Mutating a minibinder against a Pseudomonadota metallohydrolase

The target is a metallohydrolase from Pseudomonadota.

Target sequence: MAAKVTFFQVGNGDMTLVRLADTQGTSILTDVHIRSAADDPKDDTPDVASALRNRLKYDNNDRPFVDVFMLSHPDQDHCGGLRKHFWLGRPEDYPDDHLKRSEKRIIIRELWSSPLIFRRRSKNHTLCEDAQAFNTEARRRVKYWREHGYAFSGNRIR

Starting binder sequence: NDSASDLTAVEVEIENLNGPDQITRGRAEFVDDRAVVRITVIQENGRPAIITVVVDVLESGDLFIRFSADASSPLEVYVRIRIVRRRN

Co-folded model of the target and the binder:
Amino acid sequence: MAAKVTFFQVGNGDMTLVRLADTQGTSILTDVHIRSAADDPKDDTPDVASALRNRLKYDNNDRPFVDVFMLSHPDQDHCGGLRKHFWLGRPEDYPDDHLKRSEKRIIIRELWSSPLIFRRRSKNHTLCEDAQAFNTEARRRVKYWREHGYAFSGNRIR
Amino acid sequence: NDSASDLTAVEVEIENLNGPDQITRGRAEFVDDRAVVRITVIQENGRPAIITVVVDVLESGDLFIRFSADASSPLEVYVRIRIVRRRN
């Protein structure tokens, strides 16, 4: 069976969702660029946050999730909106269960990180806040794996 | 001369889901453990977009596949990928 690939309308940058044809419908999101203007319903900017959520599965706790998130580049065009729309922390600390689905942050079951992301230090004197948050969460999941010898949904990294 | 070095090409088939009914195919050979297939599709707005499929061969022998597009309107497709190997 064919994989389903969605290329979101983000302008500069990339935001791509892959849905595999496996039995679970594994979802892989590569990069995110959700600008503040895209969240305003009166703005002409495409509402990619809603487009993404409409394509996601929900777990047994009614939380939206992607099976895998991967960041290809640490530039704002590739990670913008990450902190606002995704939960970067331990699953047991998830704070949005009282919110309606459109306002809940999206869980990342497994985080994939390219070694190239961490080697661009000389070109980028500072990382944007969303890239810093990605790096912090990646480090948390590496530490979790080292301490427990395994990790499950919300604590996994490749 | 392991099995990963026997990969020769990647063939990609794209079925456009939210524009004109079309199936488009592309092929690229591996160069330095990477194949890049670029396929032009017609978007719902009638303008062309280029879908880029990058296949990397990792040190483990696994394949890492990435997708991107320069779409000016929402673009959703089915993708089928075939890896071409040397027969020996």

All structures and binding effects described here are computed predictions rather than measurements.

The first candidate carries Phe67Ser. Binder Phe67, on strand 5, rests against target Val5, Phe7 and Val18. Introduced into this binder, the mutation is a predicted setback for binding. Serine reaches only Phe7, the binder shifts, and its Glu76 loses contact with target Lys4. A small polar side chain probably cannot cover this hydrophobic patch. The starting design remains the template, the best design so far, on which each candidate is built.

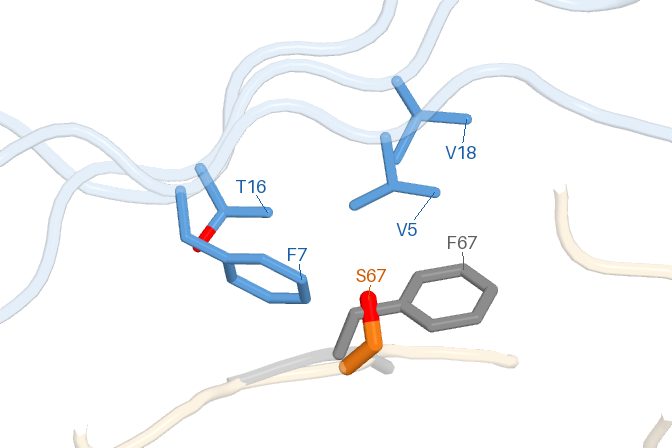
Phe67Ser near target Val5, Phe7, Thr16 and Val18, with the old side chain gray, the new one orange and target residues blue. In every panel, a dashed line is a polar contact in that particular model; the description keeps to bonds found in a majority of the models.

Val77Tyr alters binder strand 6, where the valine's backbone hydrogen-bonds to that of target Val5. The predicted outcome is a large loss of binding, and the mutation is dropped. No reliable placement of the binder emerges, so its new contacts are unknown. Tyrosine may be too bulky to fit where the two strands pair.

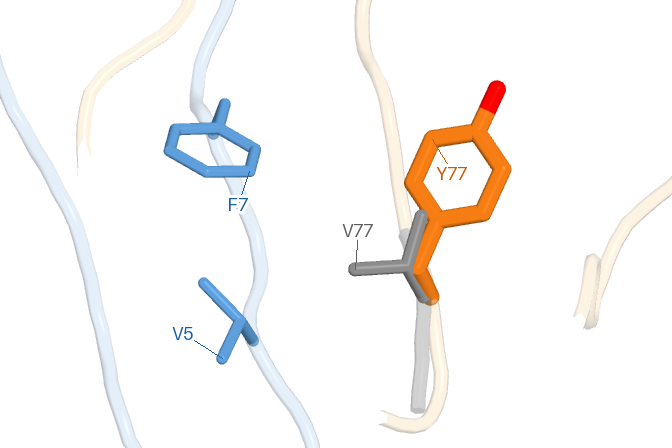
Val77Tyr with target Val5 and Phe7.

Glu76Pro+Arg80Phe changes the same strand. Binder Glu76 lies against target Lys4 and Thr6, hydrogen-bonds to Thr6 and forms a salt bridge with Arg55, while binder Arg80 touches target Ala2. For predicted binding, the pair is strongly detrimental and is discarded. The modelled complex is again uncertain. Proline removes the charge and tends to distort strands, a plausible cause, though Arg80Phe may share the blame.

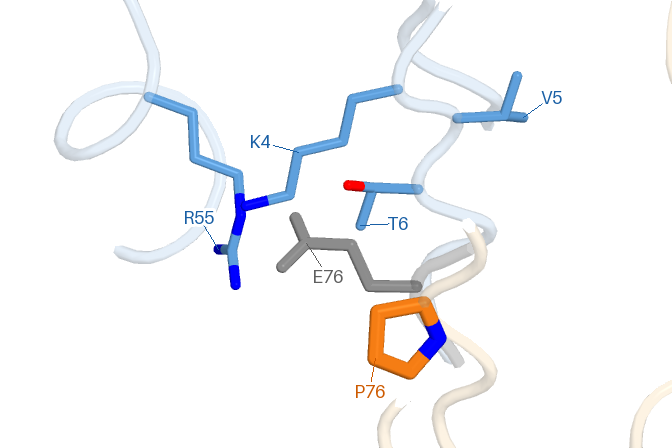
Glu76Pro with target Lys4, Val5, Thr6 and Arg55.

Ala69Val+Glu76Asp enlarges a strand 5 alanine that touches target Phe7 and shortens the glutamate that reaches target Thr6 and Arg55. With these mutations, the binder's predicted hold loosens, so the template stands. The binder's position is too doubtful to read contacts from. Aspartate may fall short of its partners despite keeping the charge, or valine may crowd Phe7.

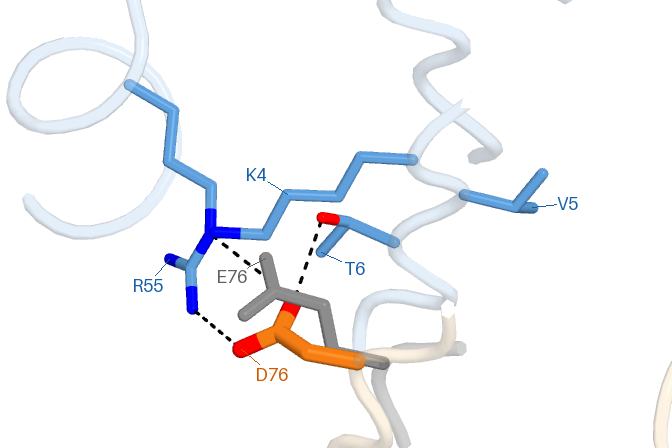
Glu76Asp with target Lys4, Val5, Thr6 and Arg55.

Tyr78Asn replaces a strand 6 ring that lies over target Ala2 and Lys4. Engineered into the template, it tightens predicted binding and is carried forward. Asparagine only grazes target Ala3 and Lys4, but contacts appear elsewhere: binder Phe67 meets target Met1, binder Glu76 adds a salt bridge to target Arg19, and binder Ile81 pairs its backbone with Met1. Removing the ring may let the strands settle together along more of their length.

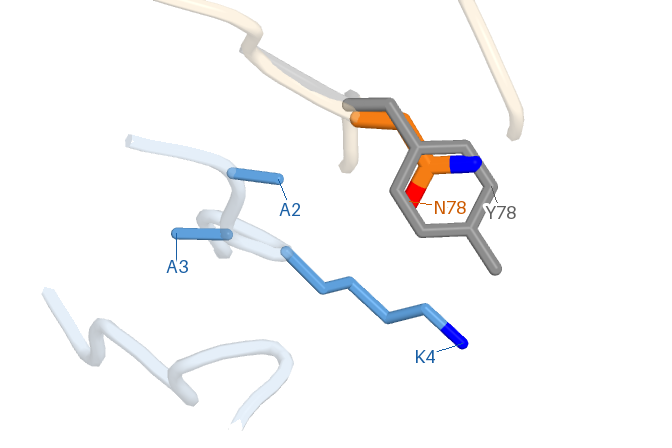
Tyr78Asn with target Ala2, Ala3 and Lys4.

Phe67Thr+Ala69Ser puts hydroxyl groups on strand 5, where binder Phe67 now covers target Met1, Val5, Phe7 and Val18, and binder Ala69 touches Phe7. The pair yields a looser binder in the model and is set aside. Both new residues touch Phe7, but position 67 loses its other partners. The resemblance to Phe67Ser suggests that the missing ring matters, although Ala69Ser may contribute.

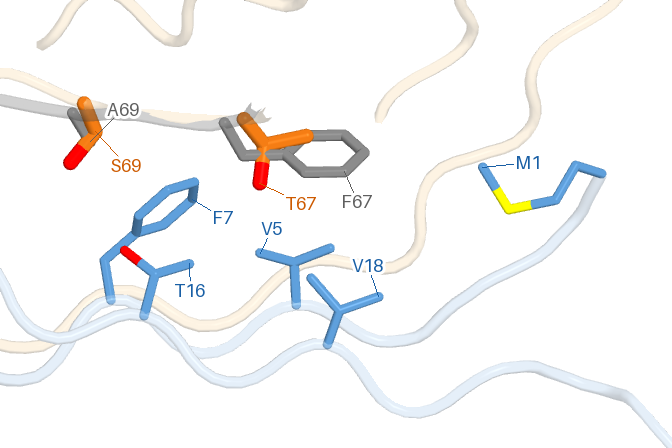
Phe67Thr+Ala69Ser with target Met1, Val5, Phe7, Thr16 and Val18.

Ala69Leu+Glu76Ala again changes the alanine beside target Phe7, along with the glutamate that now bridges to target Arg19 and Arg55. The combination is a major predicted setback and is not kept. Leucine still meets Phe7, but Ala76 only brushes target Lys4, Val5 and Thr6, and binder Phe67 leaves target Met1. Losing the salt bridges and the Thr6 hydrogen bond is probably costly, though leucine's effect cannot be separated out.

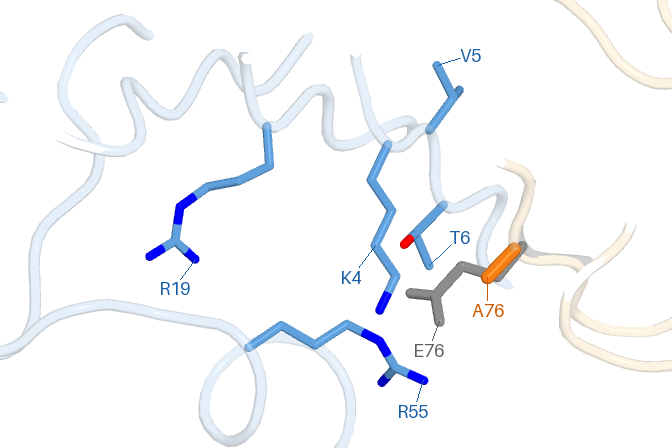
Glu76Ala with target Lys4, Val5, Thr6, Arg19 and Arg55.

Ala71His changes a binder loop residue with no steady target contact. The predicted outcome is no real change in binding, and alanine stays. Histidine lies against target Phe7 and hydrogen-bonds to the backbone of Phe7 and Phe8. These contacts bring no evident gain, perhaps because bonds on an exposed loop merely replace bonds to water.

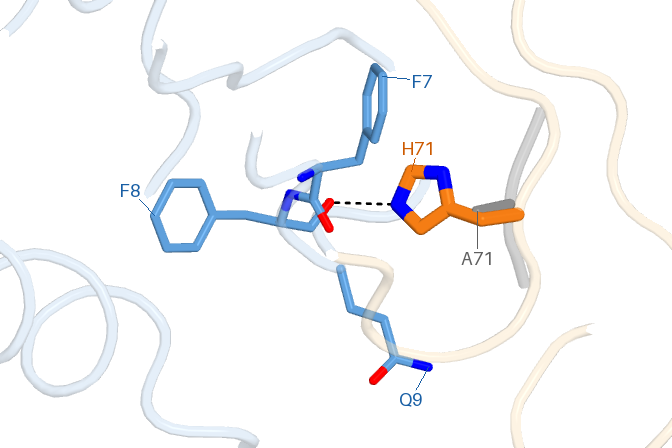
Ala71His with target Phe7, Phe8 and Gln9.

Ser73Thr sits in the same loop, where serine lightly touches target Gln9. For predicted binding it is neutral, and the template is unchanged. Threonine makes the same faint contact, so its extra methyl group seems to find little to do.

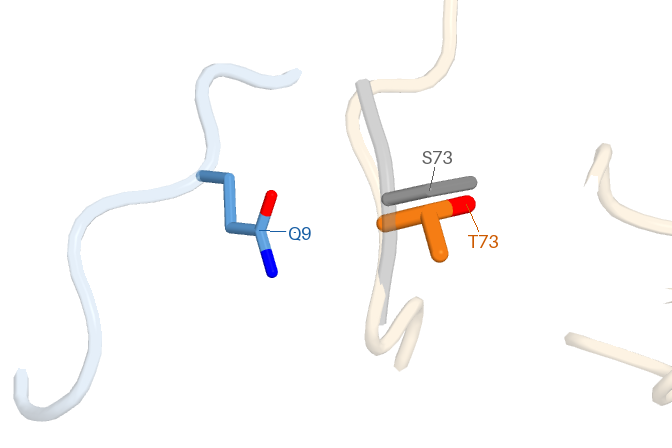
Ser73Thr with target Gln9.

Leu17Phe+Leu75Phe replaces two binder leucines. Leu17, in a loop, leans on target Lys4, and Leu75, on strand 6, meets target Phe7 through both side chain and backbone. With this pair, the predicted hold loosens sharply, and the leucines stay. Phe75 keeps both interactions, while Phe17 only skims Lys4. So small a change in contacts does not explain so large a loss.

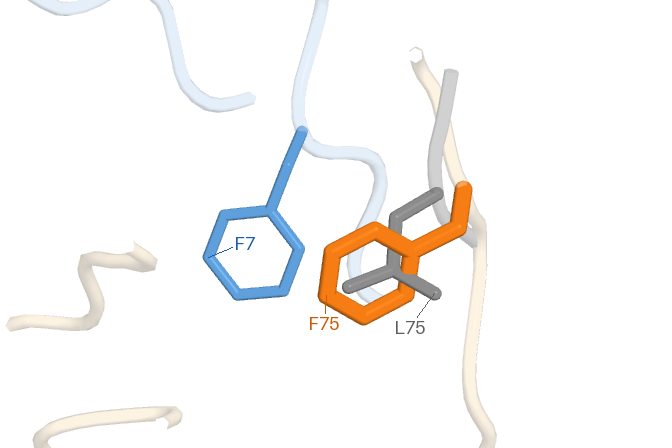
Leu75Phe with target Phe7.

Ser68Phe+Val77Ile changes a strand 5 serine that grazes target Phe7 and the valine paired with target Val5. Engineered into the template, the mutations preserve predicted binding but are not adopted. Phe68 still only grazes Phe7. Ile77 keeps the backbone bond and adds contact with Val5 and Phe7, while binder Val79 trades side-chain contact with Val5 for target Ala3. Position 77 appears to accept a slightly larger aliphatic group far more readily than tyrosine.

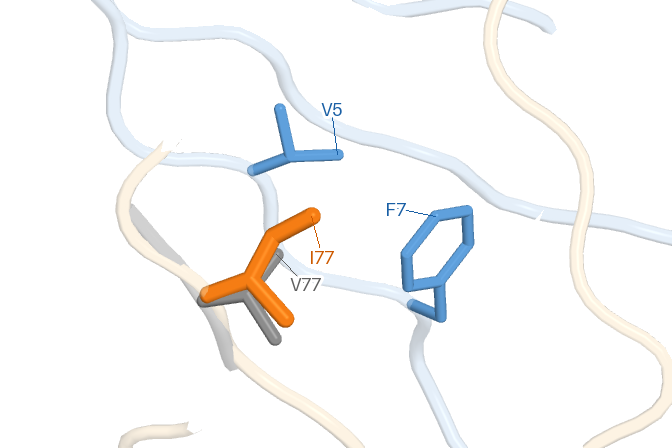
Val77Ile with target Val5 and Phe7.

Glu76Trp, on its own, replaces the glutamate linked to target Thr6, Arg19 and Arg55. It yields a much looser binder in the model and is dropped. Tryptophan covers target Lys4 and Thr6 but forms neither the hydrogen bond nor the salt bridges. Binder Asn78 gains a hydrogen bond to Lys4, while binder Phe67 loses target Met1. Bulk apparently cannot substitute for a negative charge beside these arginines.

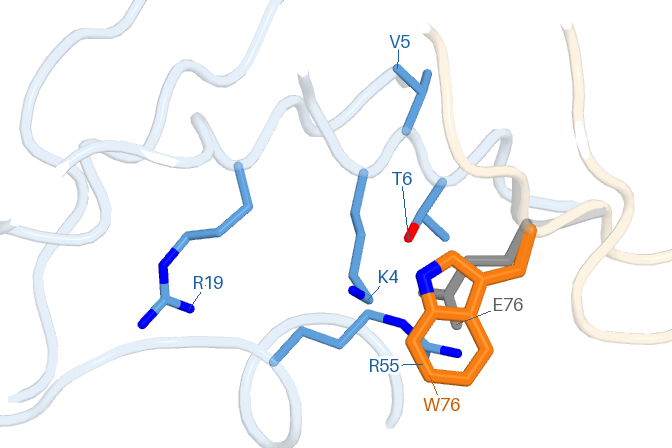
Glu76Trp with target Lys4, Val5, Thr6, Arg19 and Arg55.

Asp2Leu+Pro74Glu changes two binder loop residues: Asp2 has no steady target contact, and Pro74 rests on target Gln9. The pair is a predicted improvement and becomes the template. Leu2 likewise makes no lasting contact, while Glu74 exchanges the Gln9 contact for a salt bridge with target Arg55. That bridge is a plausible explanation, but neither mutation is tested alone.

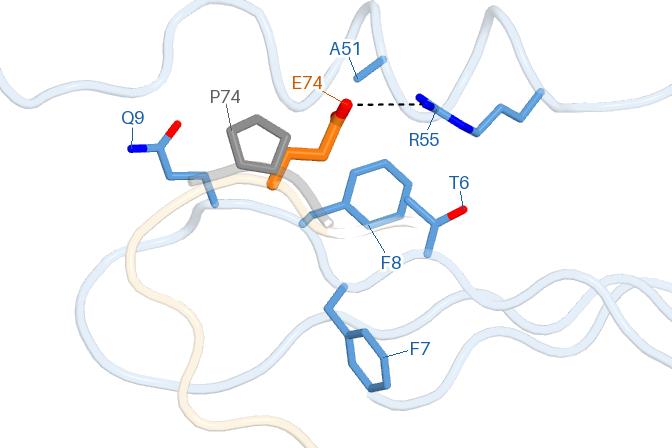
Pro74Glu with target Thr6, Phe7, Phe8, Gln9, Ala51 and Arg55.

Glu76Gly removes the side chain that touches target Lys4 and Thr6 and bridges to Arg19 and Arg55. The predicted outcome is a loss of binding, so glutamate stays. Glycine makes only faint contact with target Val5 and Thr6. Binder Glu74 now leans on Thr6, but evidently cannot make up for the lost interactions, and glycine may also make the strand less stable.

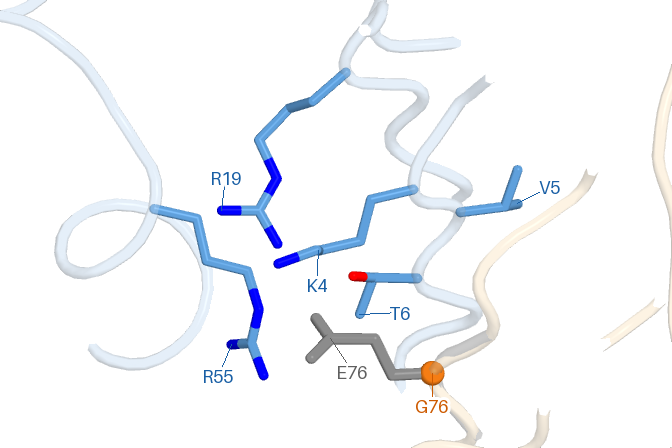
Glu76Gly with target Lys4, Val5, Thr6, Arg19 and Arg55.

Ile65Pro+Ser73Glu alters a strand 5 isoleucine that touches target Met1 and the loop serine, which now brushes target Phe7 and Gln9. For predicted binding, the pair is beneficial and is kept. Both new residues make the same contacts as the old, leaving the gain unexplained. Proline might stiffen the backbone, or the added negative charge might suit the target's arginines.

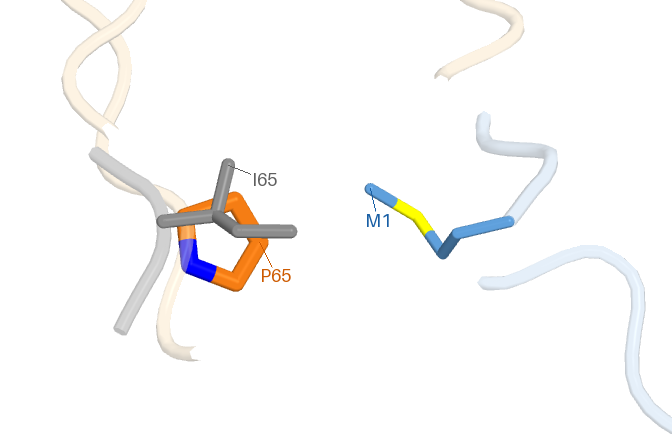
Ile65Pro with target Met1.

This last candidate is the best overall. It carries Asp2Leu+Ile65Pro+Ser73Glu+Pro74Glu+Tyr78Asn, has a confidently modelled interface, and is predicted to bind far better than the starting design.

Final binder sequence: NLSASDLTAVEVEIENLNGPDQITRGRAEFVDDRAVVRITVIQENGRPAIITVVVDVLESGDLFPRFSADASEELEVNVRIRIVRRRN

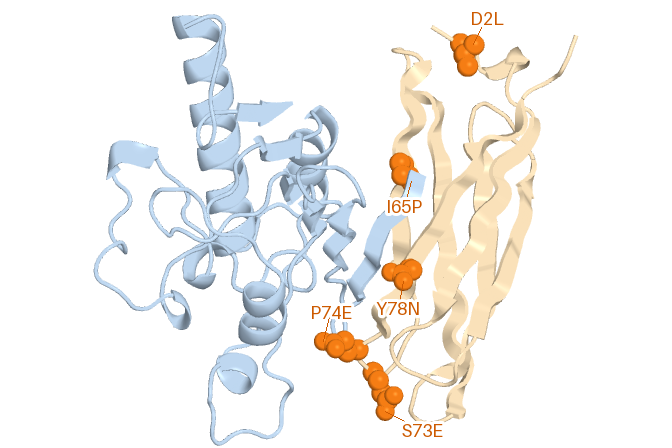
The final complex, with the target pale blue, the binder pale orange and side chains that differ from the start as orange spheres.

The predictions favor a binder that pairs a strand with the target's first strand, joining the backbones of binder Leu75, Val77, Val79 and Ile81 to target Phe7, Val5, Ala3 and Met1. They favor a large hydrophobic side chain such as phenylalanine at binder position 67, valine or isoleucine at 77, and the smaller asparagine over tyrosine at 78. Binder Phe64 rests on target Met70 and Trp112, though it is never varied.

Glutamate is favored at binder position 76, where it reaches target Thr6, Arg19 and Arg55; every candidate that replaces it fares worse. The best design also has Glu74 bridging to Arg55, with Pro65 and Glu73, all introduced within pairs of mutations. The predictions argue against small polar residues at 67, tyrosine at 77, and phenylalanines at 17 and 75 together, and they give no support to enlarging Ala69.